Reshaping a minibinder against RusA

The binder covered the exposed side of a helix on the crossover junction endodeoxyribonuclease RusA, a largely hydrophobic strip with basic residues at both ends. Nothing was measured in a lab: every structure and every effect described here was a computed prediction.

Target sequence: MILELPYPPSVNTYWRANGKRRFISKEGVLFKTAVQAICFRDKVGSFGDARLSVNIYIHPRSRRIFDLDNCLKAILDALMSAGVYDDDSQIDMLSIARSTPKPGGSAVVTISEYGTKG

Starting binder, 86 residues: QEKDKQELAILLIVVAEIFMENPKYGKPFQKLAKLFQAYMKTGKKELLEEFRKLARKIANDASKSDKNVKEKVKKAEKEIEELKKQ

Backbone model:
């Protein structure tokens, strides 16, 4: 399964933390809702509780260097919230890589069952 | 009803793209996202109409100042038109 998502907010923008409490920011809610709409439009089903392989390519807005892992949590949380899988703990294989810049940026996510093809 | 949900998803996605490129649409997009969630949960026709009005208002305003937005909106309208032919 392949999905193209809008450019994710960074982890520092997606979650707001106040001591022990963590809650989703306005940017996070908007990104999560957009991902939900994309999954609905493309009729993305659920992997349920299967073991998963997740591969992510980030198309940045510019050639400026950034930390790849800053994009990760928003994508994984939004996909879980959209019902693509039940829990992040299902992910046995995870990769994230830079790709070529695009106007506005994007994230291309490939999800499959882990260990079912060989 | 399924076609109506698909239409709203297509519209939400284009407005999300508008917001991601222009943060001034943040508050209108928040309202749109709330209407989307409420419609997906309840199916109430009044929410569908309120969503359509707001989404088109945002798209029309953004299209006036940005040729790339105008093209994205035109593409979304074509997708919705094709959806209704099925």
């Amino acid at each position: 399964m392949i999905l193209e998502l809008p450019y994710p907010p960074s982890v520092n923008t997606y979650w707001r933390a106040n001591g022990k409490r963590r809650f989703i920011s306005k940017e996070g809610v908007l990104f999560k809702t957009a991902v939900q709409a994309i999954c609905f439009r493309d009729k993305v089903g659920s992997f349920g509780d299967a073991r998963l392989s997740v591969n992510i390519y980030i198309h940045p807005r510019s050639r400026r260097i950034f930390d790849l892992d800053n994009c990760l949590k928003a994508i994984l949380d939004a996909l879980m919230s959209a019902g693509v899988y039940d829990d992040d703990s299902q992910i046995d294989m995870l990769s994230i890589a830079r790709s070529t810049p695009k106007p506005g940026g994007s994230a291309v996510v490939t999800i499959s069952e882990y260990g079912t093809k060989g | 009803q399924e076609k109506d949900k698909q239409e709203l998803a297509i519209l939400l996605i284009v407005v999300a793209e508008i917001f991601m490129e222009n943060p001034k649409y943040g508050k209108p997009f928040q309202k749109l996202a709330k209407l989307f969630q409420a419609y997906m949960k309840t199916g109430k026709k009044e929410l569908l109409e309120e969503f359509r009005k707001l989404a088109r208002k945002i798209a029309n305003d953004a299209s006036k100042s940005d040729k790339n937005v105008k093209e994205k909106v035109k593409k979304a309208e074509k997708e919705i038109e094709e959806l209704k032919k099925q």

The binder's first helix laid K5, Q6, A9, I10, L12 and I13 over the target stretch from T33 to R41. Its second helix set F29 and Q30 against target L30, A33 against target T33, and F36 against target A37. Each step was made on the best design so far, the incumbent, and compared with it.

Step 1 introduced I13V+F29Y+M40G, and the predicted effect was positive. V13 kept the isoleucine's contacts with target A37, I38 and R41, while G40 gave up the methionine's contact with target F40. Y29 still lay against target L30 and added a hydrogen bond to its backbone, a plausible source of the gain. All three substitutions were carried forward.

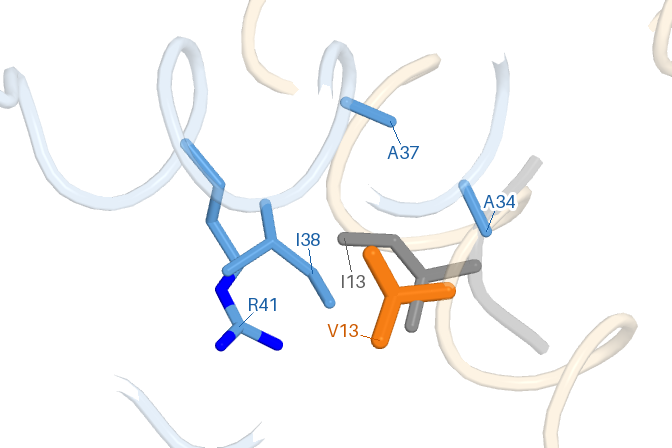
I13V beside target A34, A37, I38 and R41, with the old side chain gray, the new one orange and target residues blue. The close-ups each come from a single predicted structure, whose polar contacts are dashed; the text goes by what most predictions agree on, which may be fewer bonds.

Step 2, V13F+Y29H+Q37L, was predicted to be strongly deleterious. The variant could not be placed reliably on the target. Phenylalanine may have been too bulky for the space beside target A37 and I38, and leucine could not reproduce the hydrogen bonds from binder Q37 to target T33 and Q36.

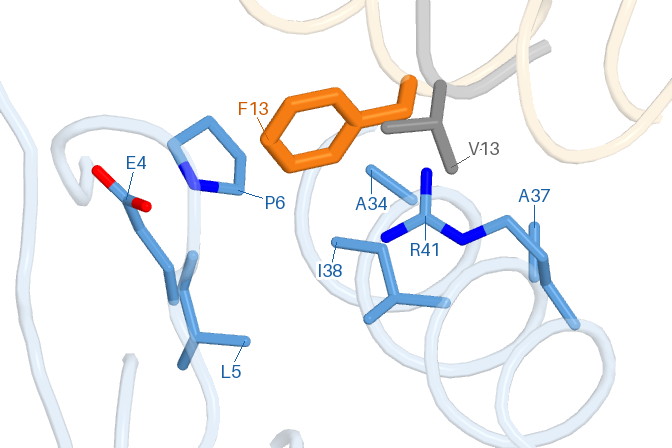
V13F among target P6, A34, A37, I38 and R41.

In step 3, A33Q+Q37L had a large negative predicted effect, leaving no dependable binding arrangement. Both original residues had rested on target T33 from the second helix. A long glutamine where alanine had fitted could have crowded that spot just as the neighboring hydrogen bonds were removed.

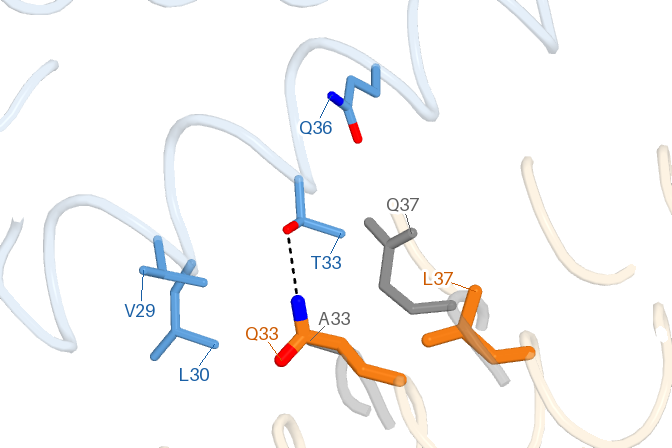
A33Q+Q37L near target V29, L30, T33 and Q36.

Step 4 paired V13A+A33N, and the predicted effect was strongly negative. The binder's position became uncertain. Alanine probably filled less of the space that V13 had occupied against target A37, I38 and R41, while asparagine brought a larger, polar group up to target T33.

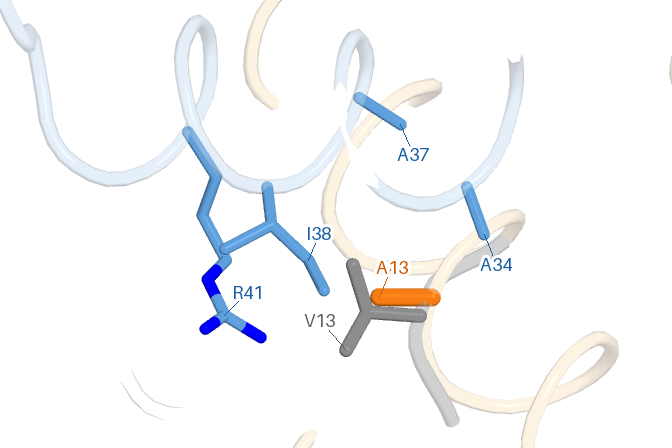
V13A with target A34, A37, I38 and R41.

L12A+E21R+Y29L, in step 5, was predicted to be highly deleterious. No convincing complex emerged. In the incumbent, L12 had touched target A37, loop residue E21 had met target P103, and Y29 had bonded to the backbone of target L30. Shortening L12 and removing the tyrosine hydroxyl may have loosened both helices at once.

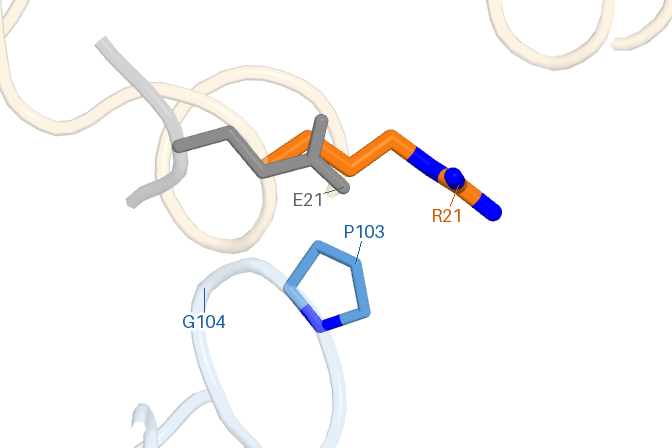
E21R next to target P103 and G104.

Step 6 made E2M+Q6R+L11R in the first helix and was predicted to be beneficial. M2 settled against target F40, which the glutamate had only grazed. R6 retained the hydrogen bond to that residue's backbone and extended its reach to target K43, despite their like charges. Position 11 had no lasting contact before or after. The extra packing may explain the gain, and this variant became the incumbent.

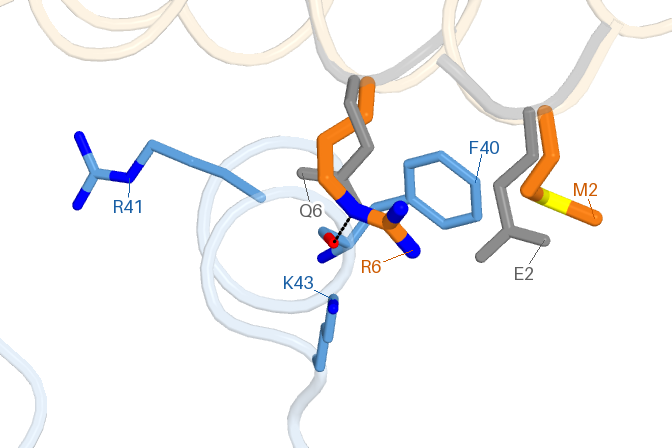
E2M+Q6R alongside target F40, R41 and K43.

For step 7, A9V+V13M+M20H, the predicted effect was large and negative. The complex could not be modelled with confidence. Binder A9 and V13 had both sat against target A37, so enlarging them together may have pushed the first helix away. The loop's M20, which had touched target P6, could also have mattered.

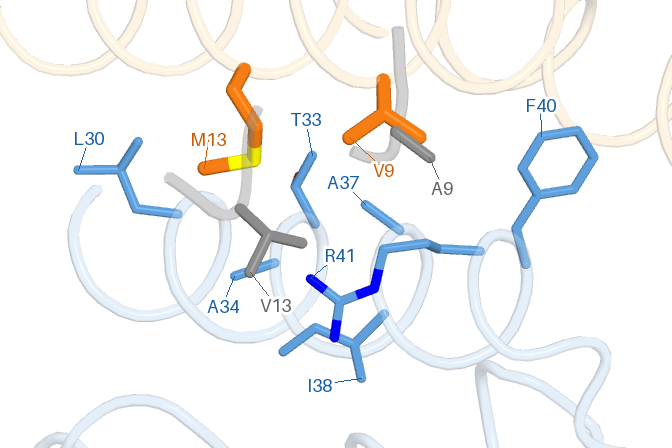
A9V+V13M facing target A34, A37, I38, F40 and R41.

Step 8 brought M2F+K5Q+A16G, a combination predicted to be deleterious. Q5 still leaned on target F40, but F2 did not, and G16 lost the alanine's faint touch on target A34. Farther away, E21 left target P103 and Y29 lost its hydrogen bond, suggesting a wider shift in the fit.

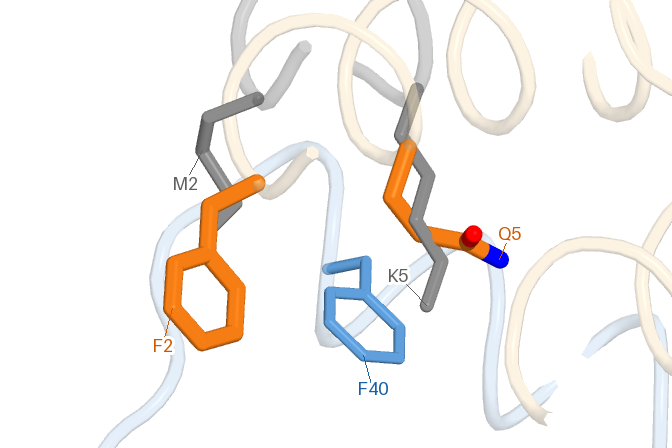
M2F+K5Q around target F40.

In step 9, A9G+A16L had a positive predicted effect. G9 only skimmed target A37, F40 and R41, whereas L16 reached target P6. Binder F36 gained contact with target Q36 and F40, and L12 with target T33, although M2, M20 and E21 lost contacts. Removing bulk at one point of the first helix and adding it two turns later may have reseated the binder. Both substitutions were kept.

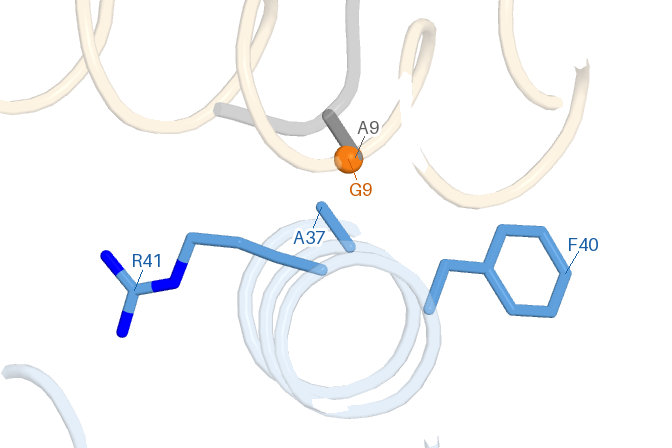
A9G opposite target A37, F40 and R41.

Step 10, V15I+Q30E, was predicted to be neutral. Position 15 stayed out of the interface. E30 preserved the contact with target L30 and formed a salt bridge with target K26, while L12 slipped off target T33. Exposed salt bridges often yield little because water competes for both charges, which may have applied here. The incumbent stayed.

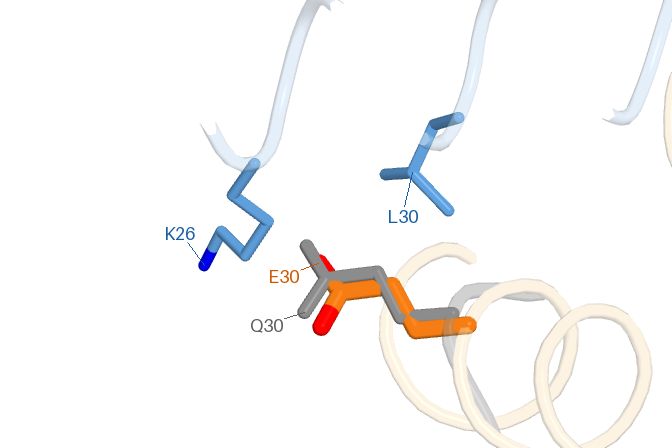
Q30E with target K26 and L30.

With K5R+R6Y+F36A in step 11, the predicted effect was strongly negative, and no trustworthy placement was found. F36 had spread across target T33, Q36, A37 and F40, an area alanine could not cover. The substitutions also replaced K5, on target F40, and R6, by then bonded to the backbone of target R41, so the lost ring was only one candidate cause.

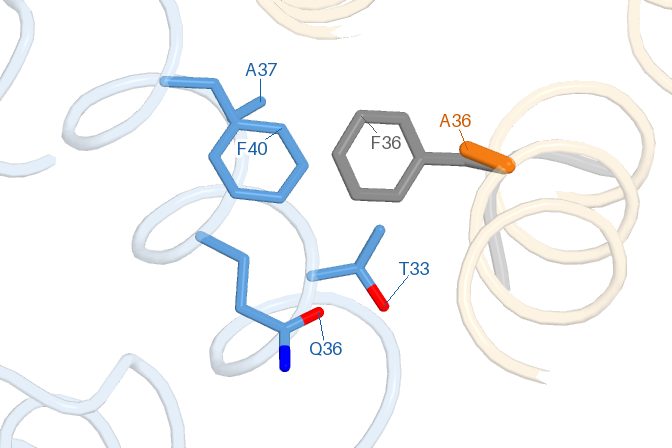
F36A, with the variant laid onto the earlier design's pose, by target T33, Q36, A37 and F40.

Step 12 combined R6V+A33E and was predicted to be severely deleterious. V6 touched target R41 and K43 but made no backbone hydrogen bond. E33 remained on target T33, yet L12 lost that residue and Q30 lost target L30, as might happen if the larger, charged side chain wedged the surfaces apart.

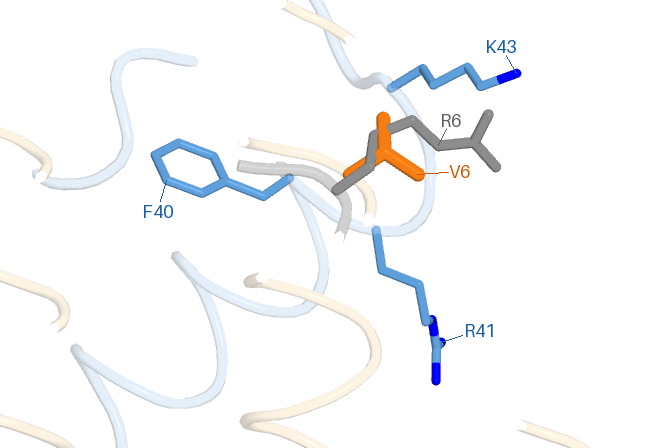
R6V near target F40, R41 and K43.

The predicted effect of step 13, M20T+Q30L+Q37L, was sharply negative. T20 lost a marginal contact with the target loop at G104, and L30 lay against target K26 and L30. L37 merely brushed target T33, where glutamine had both packed and hydrogen bonded, perhaps the most costly of these changes.

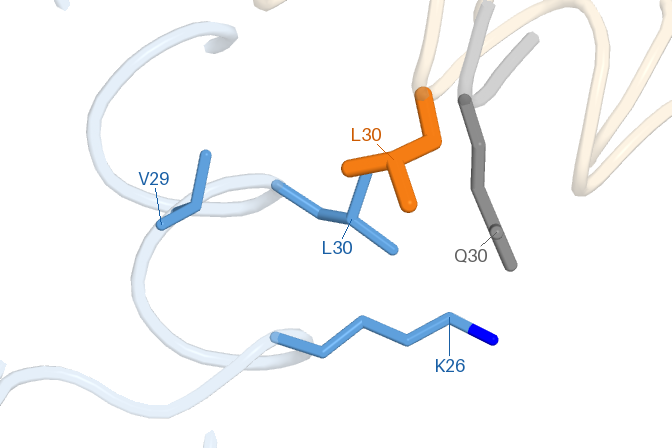
Q30L beside target K26, V29 and L30.

In step 14, A33V+F36I was predicted to be strongly deleterious. V33 touched target L30 as well as T33, but I36 held none of the phenylalanine's contacts, and Q37 lost its hydrogen bond to target T33. Hydrophobic character alone was apparently insufficient, since these branched side chains differed in shape from a methyl group and a flat ring.

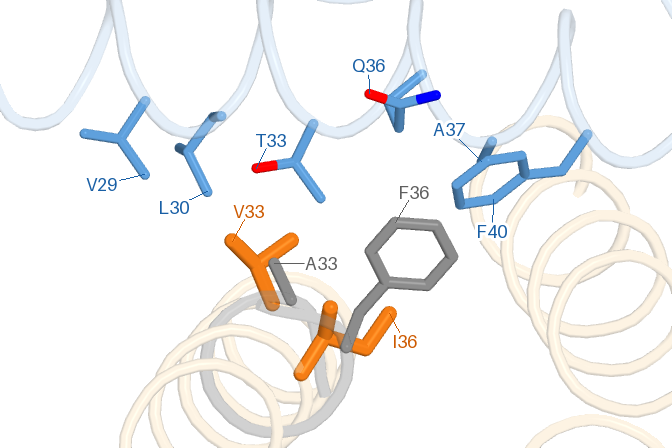
A33V+F36I across from target L30, T33, Q36, A37 and F40.

Step 15, K5M+R6D+Q37N, had a large negative predicted effect. M5 stayed on target F40, and N37 still bonded to target T33. D6 offered a charge complementary to target K43 but lost the hydrogen bond to the backbone of target R41, and L12 left target T33. Reach may have mattered more than charge at position 6, though the contacts hardly explained so large a drop.

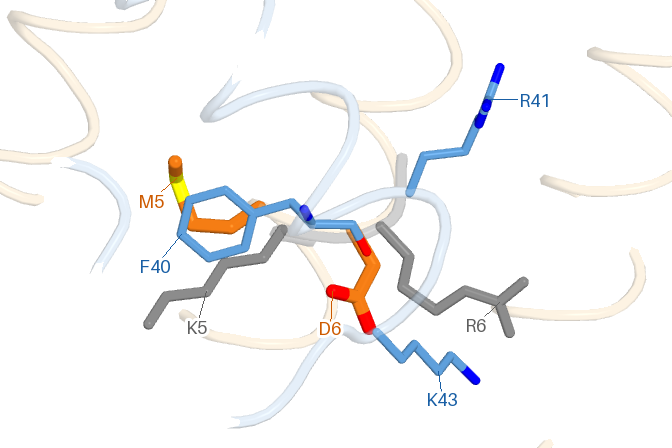
K5M+R6D with target F40, R41 and K43.

Step 16 introduced P23G+R56K, which was predicted to be beneficial. G23, in the loop, only skirted target R61 and G104, and position 56 in the third helix remained out of contact. Elsewhere, E17 gained a salt bridge with target R41, Y25 met target L30, and Y29 recovered its bond to that residue's backbone, absent in the incumbent. L12 lost target T33. A more flexible loop may have allowed this adjustment, and both substitutions were retained.

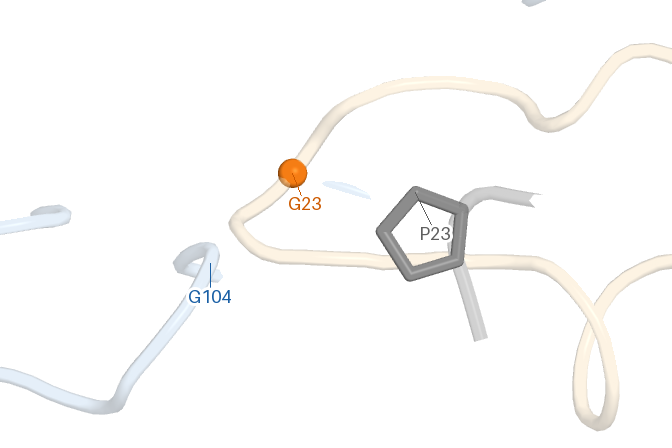
P23G near target G104, with the old binder laid onto the new pose.

In step 17, G9S+E17L had a strongly negative predicted effect. The binder no longer took up a reliable position. Leucine could not maintain the salt bridge to target R41, and even serine may have crowded the close approach to target A37, although alanine had fitted there in earlier designs.

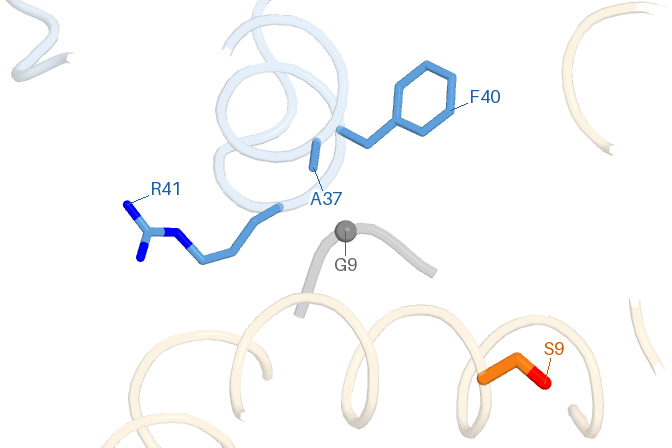
G9S, with the variant laid onto the earlier design's pose, by target A37, F40 and R41.

The best design overall came from step 16. It carried E2M+Q6R+A9G+L11R+I13V+A16L+P23G+F29Y+M40G+R56K, whose combined predicted effect was strongly positive relative to the start, and its interface was modelled with confidence.

Final binder: QMKDKRELGIRLVVVLEIFMENGKYGKPYQKLAKLFQAYGKTGKKELLEEFRKLAKKIANDASKSDKNVKEKVKKAEKEIEELKKQ

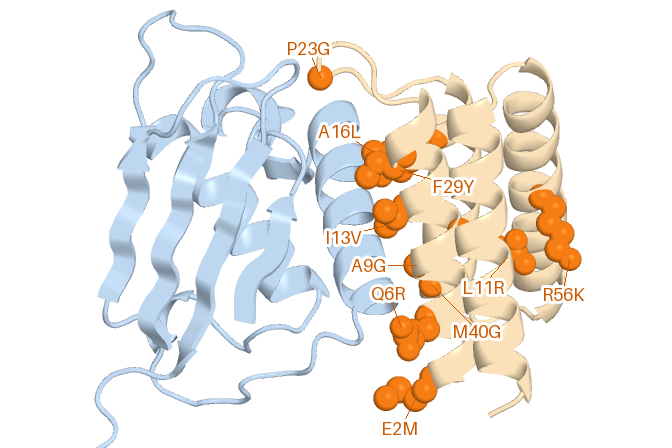
The whole final complex, with the target pale blue, the binder pale orange and side chains that differ from the start as orange spheres.

Because substitutions always came in groups, the preferences of single positions remained inferences. On the binder's second helix, the predictions favored a tyrosine at 29 that could bond to the target backbone, a small alanine at 33 over target T33, a broad phenylalanine at 36, and a hydrogen-bonding glutamine at 37. On the first helix, they favored a long hydrogen-bond donor at 6, very little bulk at 9, aliphatic side chains at 10, 12, 13 and 16, and a glutamate at 17 facing target R41. Glycine at 23 appeared to suit the connecting loop.

The predictions disfavored variants that enlarged A33, removed the ring at 36, put leucine or asparagine at 37, or exchanged V13 for alanine, methionine or phenylalanine. Variants with new negative charges beside target K26 or K43 brought no predicted gain. Overall, the models favored a close fit along the RusA helix, with small residues where the surfaces met most tightly and aromatic and hydrogen-bonding side chains around them.